# Editing a Minibinder against a WXG100 Type VII Secretion Target

## The starting design and how it sits

The target is a WXG100 family type VII secretion target from Streptomycetaceae, a small, largely helical protein. The binder is a 63-residue minibinder made of two helices joined by a loop. Every structure here is a computed model, and every change in binding is a prediction, not a measurement.

Target sequence: MSDMGISVTYSGLTTAADGIGTSAQHIASHLEDVKQHVNRVVATWEGAAKEAYAPKQAEWNRHAAHLHETLLKVEKAVREAAEHYHHTDKRNADRWR

Starting design: MSISEEIAEILEKVLNEELDKIEKRLNGSDLFEEVREEANAILKYARKLKESLIKNLKDILDK

Folding the sequences together gives this model.
């Protein structure tokens, strides 16, 4: 069996993991943009309406962070798969040399 | 046509575009089937979180 085939799979999986991470970061950036926009809108509100939204904004922000963290778990799963291929290839080469 | 509906629709569109990119990369990868299934389950949960975020954003902005 050629080690070149395993090396291509590792490179392909790490490239996919990098792309997933990029998309996760794009999502985090969009969520942050919306957070800042909401802050600007709420800053123009007065009285009880403004005070009622502070906990709702905090909850939204926490859930937005949770979405980003969840997507990072998808990236991690792909990257760990790539690492298992890499370790398997290296260990086998060492044993048969 | 409220401002909150426009913001939520724009956010949902861009989030779906990025989630679709993640899904394409995941499913186009040379992963063991068990890993692909686990990663897709996590992504499905992420899509449910996105739906909740959009709904809650509309609730925040409509007041």
């Amino acid at each position: 069996m050629s080690d070149m085939g395993i090396s291509v799979t590792y490179s392909g999986l790490t490239t996919a993991a990098d792309g997933i991470g990029t998309s996760a970061q794009h999502i985090a950036s969009h969520l942050e943009d919306v957070k800042q926009h909401v802050n600007r809108v709420v800053a123009t509100w007065e009285g009880a309406a403004k005070e009622a939204y502070a906990p709702k904004q905090a909850e939204w922000n926490r859930h937005a962070a949770h979405l980003h963290e969840t997507l990072l778990k998808v990236e991690k799963a792909v990257r760990e798969a790539a690492e298992h291929y890499h370790h398997t290839d290296k260990r086998n080469a060492d044993r048969w040399r | 046509m409220s401002i909150s509906e426009e913001i939520a629709e724009i956010l949902e569109k861009v989030l779906n575009e990025e989630l679709d990119k993640i899904e394409k990369r995941l499913n186009g990868s040379d992963l063991f089937e068990e890993v692909r299934e686990e990663a897709n389950a996590i992504l499905k949960y992420a899509r449910k979180l996105k739906e909740s975020l959009i709904k809650n954003l509309k609730d925040i902005l409509d007041k």

In the model, the binder's first helix lays a greasy stripe along the target. Leu11 meets the target's His30, Leu31 and Val34, Leu19 meets Ile27 and Leu71, and Ile22 meets Ile20, Ser23 and Leu71. Among these, the binder's Glu18 hydrogen-bonds to the target's Ser23 and His26. On the second helix, Leu53 sits among the target's Trp60, His63, Ala64 and Leu67, and its backbone hydrogen-bonds to Trp60. Nearby, Leu49 touches His66 and Leu67, Tyr45 hydrogen-bonds to His66, and Ala46 rests on Leu71. Towards the end of the chain, Ile60 meets Tyr53, Lys56 and Trp60, while Asp59 forms a salt bridge with Lys56.

Each design below is built from the running best, which changes only when a design surpasses it.

## L11H, I22T and I60S

The first design makes three replacements, L11H and I22T on helix 1 and I60S on helix 2. It comes out level with the starting design in silico, which remains the running best. His11 gains hydrogen bonds to the target's His30 and His37 but no longer touches Leu31. Thr22 keeps only Ile20, and Ser60 loses Trp60. The Leu53 backbone hydrogen bond and the Asp59 salt bridge also disappear. New polar contacts may offset lost greasy ones, but the three effects cannot be separated.

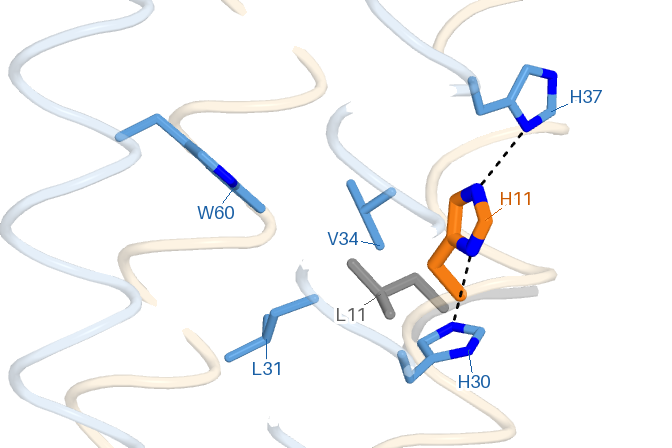
Close-up of L11H, with the old side chain in gray, the new one in orange and the target's His30, Leu31, Val34, His37 and Trp60 in blue. Each close-up shows one of several predicted models, with close polar atoms joined by dashes; the text counts only contacts that most of the models share.

## A46Y, L49A and L57I

Three replacements on helix 2 come next: A46Y, L49A and L57I. Together they are expected to reduce affinity severely, and the running best stands. In that running best, Ala46 rests on the target's Leu71, Leu49 on His66 and Leu67, and Leu57 on Val34 and Trp60. The new design has no reliably modelled position on the target, so there are no new contacts to compare. Changes in side-chain size may be to blame, but nothing here shows which one matters.

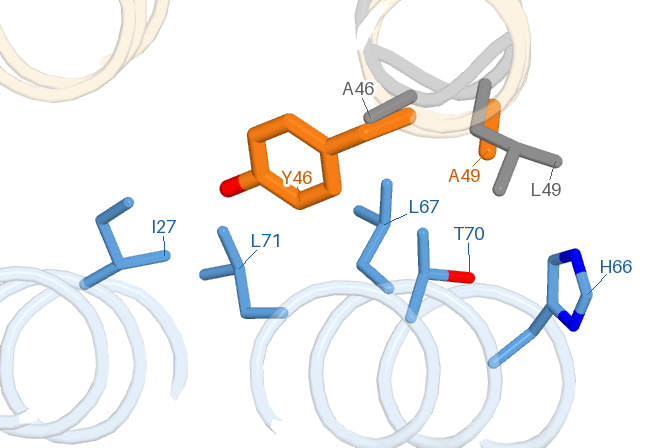
Close-up of A46Y and L49A, with the target's Ile27, His66, Leu67, Thr70 and Leu71.

## L49H

Here helix 2 receives one replacement, L49H. By the score it neither gains nor loses appreciably, and the running best is kept. His49 still lies against the target's His66 and Leu67, as Leu49 does. Around it, the binder's Ser52 picks up His63 and Leu53 picks up Leu31, while Leu57 lets go of Trp60. The imidazole ring probably offers enough surface to stand in for leucine at this spot.

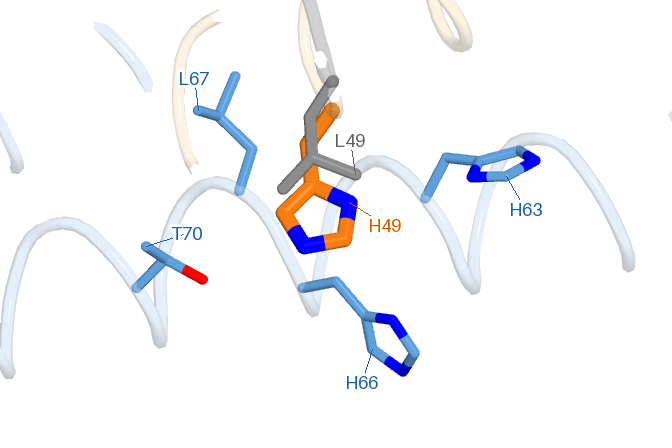
Close-up of L49H, with the target's His63, His66, Leu67 and Thr70.

## L11G, L19F and A46R

This design combines L11G and L19F on helix 1 with A46R on helix 2. It underperforms the running best in silico by a very wide margin and is set aside. Before the change, Leu11 covers the target's His30, Leu31 and Val34, Leu19 covers Ile27 and Leu71, and Ala46 covers Leu71. Afterwards the model cannot place the binder dependably. Gly11 has no side chain with which to cover that greasy patch, and Arg46 brings charge towards Leu71. Either could contribute, though the combination hides their separate effects.

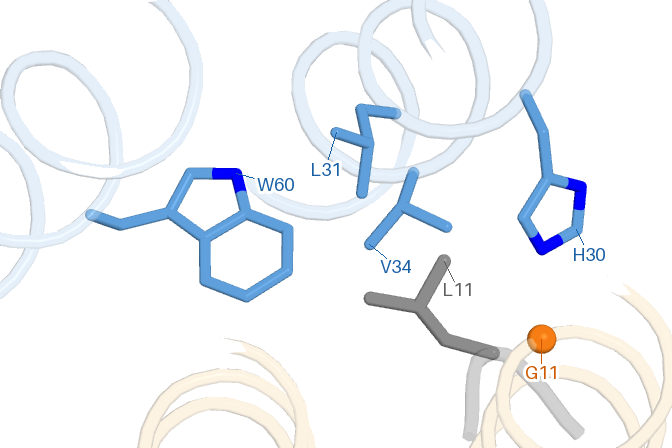
Close-up of L11G, with the target's His30, Leu31, Val34 and Trp60.

## D30G, L53N and K63Q

The replacements are D30G in the loop, L53N on helix 2 and K63Q at the end of the chain. The result is far inferior by the score, so the running best is unchanged. Asp30 had touched the target's Thr9. Lys63 had made a backbone hydrogen bond to Tyr53, with its charge close to that of the target's Lys56. Leu53 had the most to lose, being surrounded by Trp60, His63, Ala64 and Leu67. The new complex is not modelled with confidence. A polar amide in Leu53's greasy surroundings is a plausible cause, not a proven one.

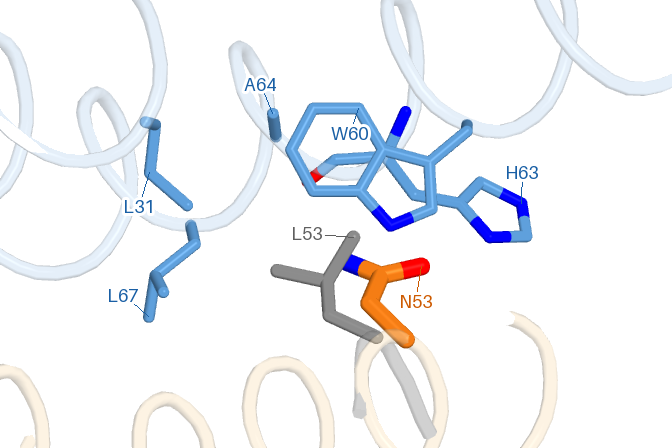
Close-up of L53N, laid onto the earlier design's pose, with the target's Leu31, Trp60, His63, Ala64 and Leu67.

## R25N

A single replacement, R25N, falls near the end of helix 1. It is expected to enhance affinity and becomes the running best. Arg25 touches the target's Gly19 and Ile20, whereas the shorter Asn25 touches only Ile20. The binder's Leu57 also gives up its contact with Trp60. Since contacts are lost and none gained, they do not explain the improvement.

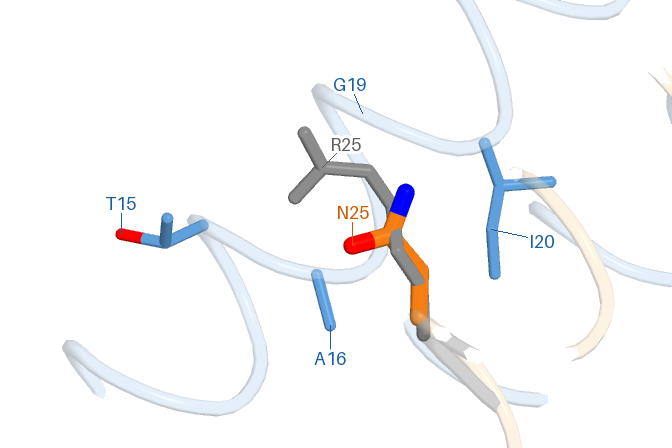
Close-up of R25N, with the target's Thr15, Ala16, Gly19 and Ile20.

## F32M, L49I and K63Q

With Asn25 in place, the next design adds F32M in the loop, L49I on helix 2 and K63Q at the chain's end. It outperforms its predecessor in silico, and all three replacements are carried forward. Ile49 keeps the target's His66 and Leu67 and adds His63 and Thr70. Gln63 settles against Trp45, which Lys63 only grazed. Met32 has no lasting contact, but Phe32 had little more than a brush with Tyr85. Elsewhere, Leu53 reaches Leu31 and Asn56 hydrogen-bonds to His63. The broader nonpolar contact of Ile49 may help, but the gain belongs to the set.

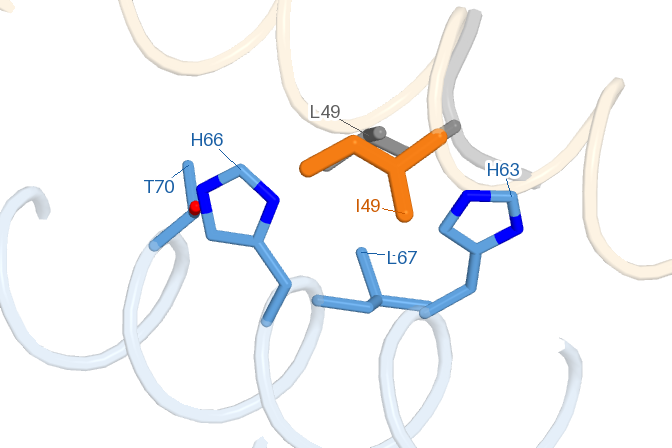
Close-up of L49I, with the target's His63, His66, Leu67 and Thr70.

## L53Q

Now L53Q is tried alone in the middle of helix 2. This replacement is predicted to weaken binding drastically, and the running best holds. Gln53 still touches the target's Trp60 and His63 and even gains a hydrogen bond to His63. However, it loses Leu31, Ala64, Leu67 and the backbone hydrogen bond to Trp60. Neighbours shift too: Ile49 leaves His63, Asn56 loses its hydrogen bond there, and Ile60 leaves Trp60, although Leu57 regains Trp60. One new hydrogen bond probably cannot repay the cost of placing a polar amide among greasy side chains.

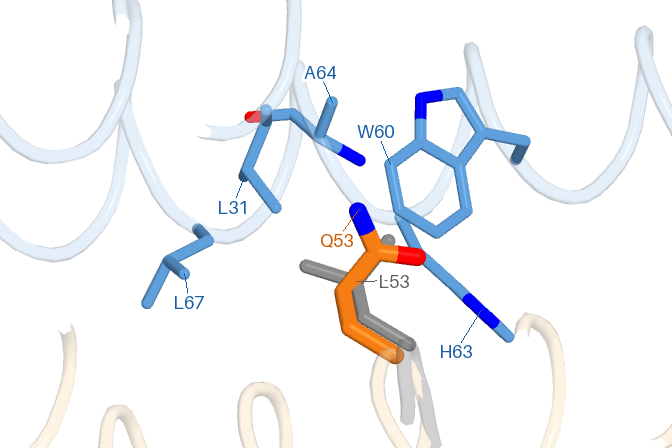
Close-up of L53Q, with the target's Leu31, Trp60, His63, Ala64 and Leu67.

## D30K, I42W and L53Q

The same L53Q returns with two companions, D30K in the loop and I42W on helix 2. The design is again far inferior by the score to the running best, which stays. Gln53 touches the target's Trp60 and His63, this time without a hydrogen bond to His63. Trp42 keeps Thr70 but exchanges Val74 for Lys73, and Lys30 merely grazes Leu13. The Asp59 salt bridge with Lys56 is lost as well. Because L53Q alone does comparable harm, it could account for this result, leaving D30K and I42W unjudged.

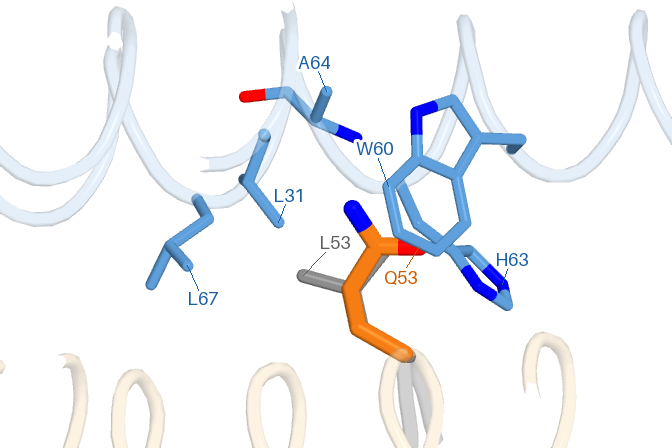
Close-up of L53Q in the design that also carries D30K and I42W, with the target's Leu31, Trp60, His63, Ala64 and Leu67.

## Y45E

Helix 2 next takes Y45E by itself. Predicted affinity falls steeply, and the design is not adopted. Tyr45 lies against the target's His66, while Glu45 has only slight contact with His66 and Thr70. Ser52 does gain His63. The likeliest reason is the loss of the broad aromatic ring that covers His66, which a small acid cannot replace.

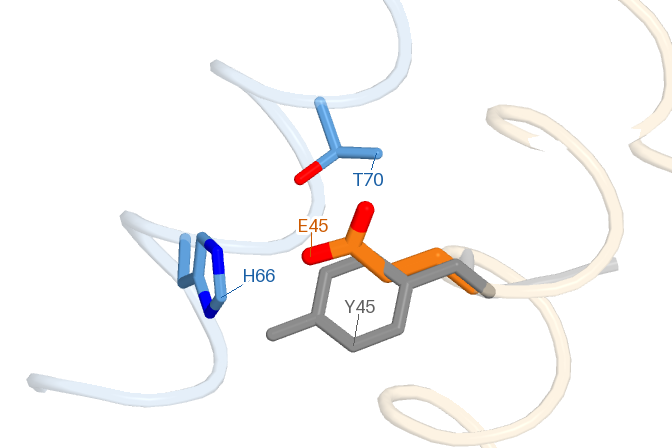
Close-up of Y45E, with the target's His66 and Thr70.

## L26K

L26K places a lysine at the end of helix 1. It trails the running best in silico by a large margin and is dropped. Leu26 touches the target's Ile20 and Val74, but Lys26 just skims Ile20. Met32, Val35 and Ser52 gain contacts with Tyr85, Ala81 and His63, while Glu18 leaves Ser23 and Asp59 loses its salt bridge. A positive charge is probably a poor partner for two purely nonpolar side chains.

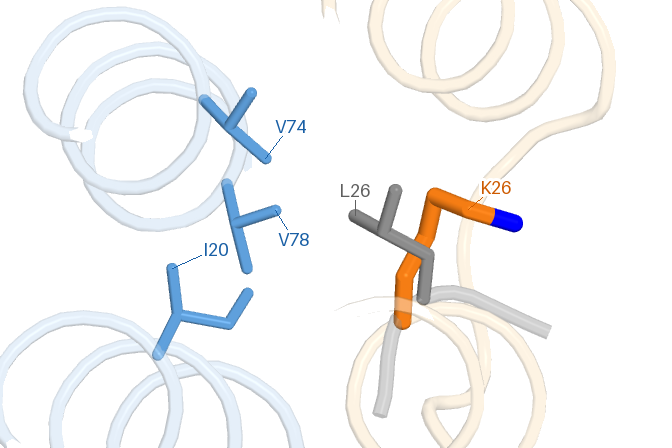
Close-up of L26K, with the target's Ile20, Val74 and Val78.

## L19D, K21A and L53S

This design pairs L19D and K21A on helix 1 with L53S on helix 2. It is expected to reduce affinity very strongly, so nothing is carried forward. Leu19 had touched the target's Ile27 and Leu71, Lys21 had only grazed Ser23, and Leu53 had filled its greasy surroundings. No trustworthy complex emerges with the replacements in place. Polar groups at 19 and 53 both put unsuitable chemistry beside nonpolar residues, but their shares of the damage are unknown.

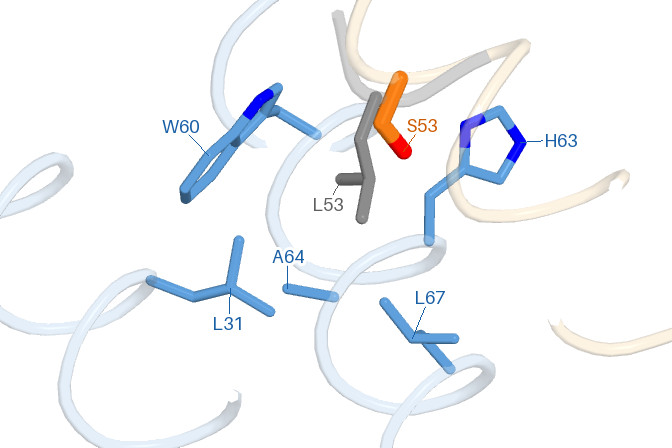
Close-up of L53S, laid onto the earlier design's pose, with the target's Leu31, Trp60, His63, Ala64 and Leu67.

## S29D, Y45I and I60T

S29D in the loop joins Y45I and I60T on helix 2. The trio proves much inferior by the score, and the running best survives. Ile45 loses the target's His66 and only grazes Thr70. Thr60 keeps Tyr53 and Lys56 but not Trp60, and Asp29 has no stable contact where Ser29 had slight ones with Leu13 and Ala16. Leu26 also leaves Ile20, and the Asp59 salt bridge breaks, despite small gains by Ile7, Val35 and Leu61. Losing the aromatic ring at 45 may matter most, but this design cannot prove it.

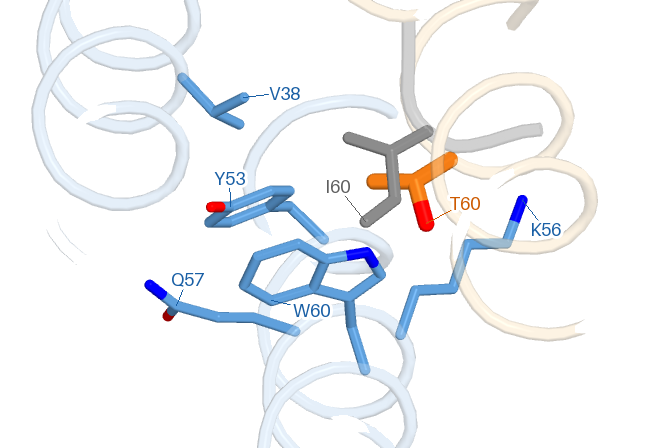
Close-up of I60T, with the target's Val38, Tyr53, Lys56, Gln57 and Trp60.

## L53V

Position 53 is revisited with L53V alone. In silico it is on a par with the running best, which is therefore retained. Val53 preserves the backbone hydrogen bond to the target's Trp60 and still touches Trp60 and His63, though it gives up Leu31, Ala64 and Leu67. Asp59 loses its salt bridge, while Ala46 gains Thr70 and Ser52 gains His63. Valine is smaller than leucine but equally nonpolar, which probably explains why it is tolerated where glutamine is not.

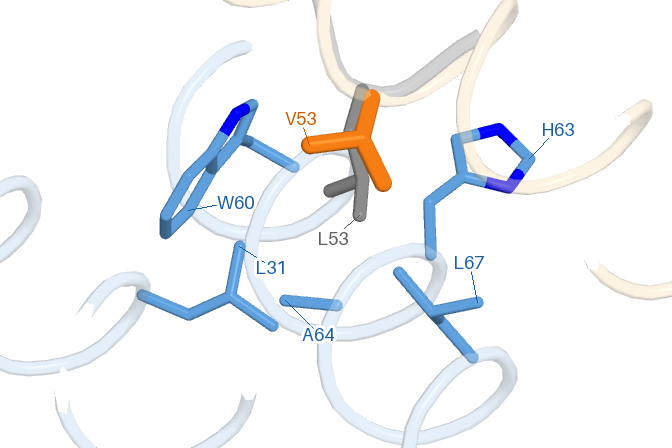
Close-up of L53V, with the target's Leu31, Trp60, His63, Ala64 and Leu67.

## E18L

On helix 1, E18L exchanges an acid for a greasy side chain. The modelled effect is a large loss of affinity, and the replacement is rejected. Leu18 touches the same target residues as Glu18, namely Ser23, His26 and Ile27, but the hydrogen bonds to Ser23 and His26 are gone. Leu26 also leaves Ile20 and Val74, and Asn56 loses its hydrogen bond to His63. Leucine cannot hydrogen-bond through its side chain, so polar partners are probably left unsatisfied.

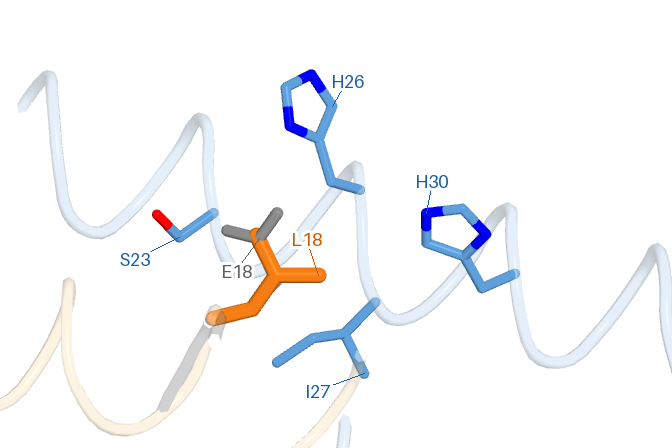
Close-up of E18L, with the target's Ser23, His26, Ile27 and His30.

## L43F

L43F enlarges a side chain at the edge of the helix 2 contact. The design is inferior by the score, plainly though not drastically, and the running best stays. Leu43 only grazes the target's Leu71 and Val74, whereas Phe43 makes firmer contact with Leu71. Ala46 gains Thr70, but Ile49 loses His63. The bulkier ring may disturb its neighbours, though the contacts give only a partial explanation.

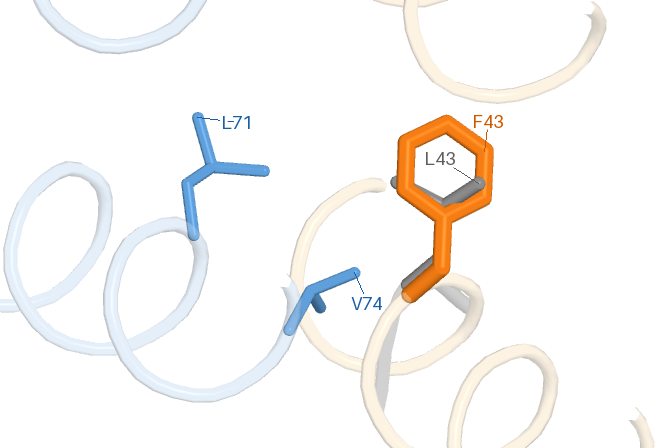
Close-up of L43F, with the target's Leu71 and Val74.

## A46N

A46N puts a polar amide at the centre of helix 2's contact. It is expected to reduce affinity greatly, and the running best is not displaced. Locally, Asn46 appears to gain: it keeps the target's Leu71, adds Leu67 and hydrogen-bonds to Thr70. Yet Ile49 leaves Thr70 and Leu53 leaves Leu31. The cost of burying a polar group beside leucines probably outweighs the added hydrogen bond.

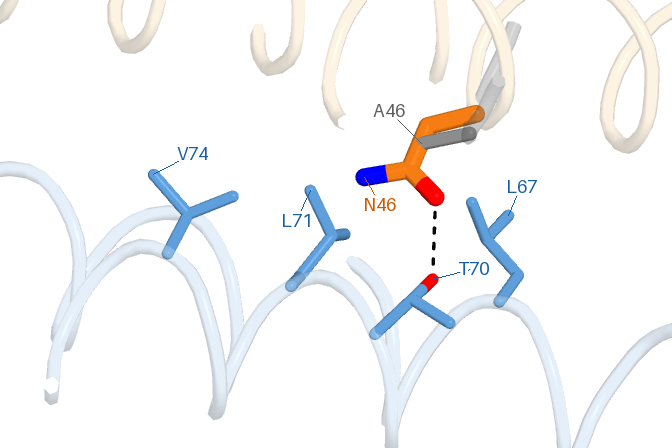
Close-up of A46N, with the target's Leu67, Thr70, Leu71 and Val74.

## The final design

The overall best is the design carrying R25N, F32M, L49I and K63Q, which is predicted to bind far better than the starting design.

Final design: MSISEEIAEILEKVLNEELDKIEKNLNGSDLMEEVREEANAILKYARKIKESLIKNLKDILDQ

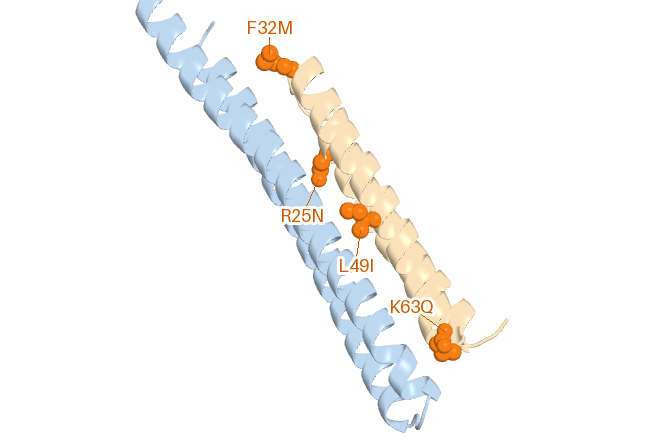
The whole final complex, with the target in pale blue, the binder in pale orange and the side chains that differ from the start as orange spheres.

## What this target wants from a binder

The predictions favor a nonpolar side chain at binder position 53, among the target's Leu31, Trp60, His63, Ala64 and Leu67. Leucine and valine score alike there, while glutamine alone is very costly; asparagine and serine appear only in failing combinations. Position 26 likewise favors leucine over lysine, facing Ile20 and Val74.

Polar chemistry has its own place. Position 18 favors glutamate, which hydrogen-bonds to the target's Ser23 and His26; matching its contacts with leucine is not enough. Position 45 favors tyrosine against His66. Glutamate fails there alone, and isoleucine fails only in company, so the case against it is weaker.

Size matters as well. Position 46 favors small, nonpolar alanine over asparagine, while tyrosine and arginine remain untested on their own. Position 43 favors leucine over phenylalanine. Position 49 accepts leucine or histidine about equally, and isoleucine belongs to a winning set whose credit is shared with positions 32 and 63. At position 25, asparagine is favored over arginine for reasons the contacts do not reveal.

Positions 11, 22 and 60 can take polar replacements together without a predicted net loss, though compensation may hide individual costs. Above all, the predictions advise against putting polar or charged groups into the greasy contacts at 26, 46 and 53, even when a new hydrogen bond seems to justify it.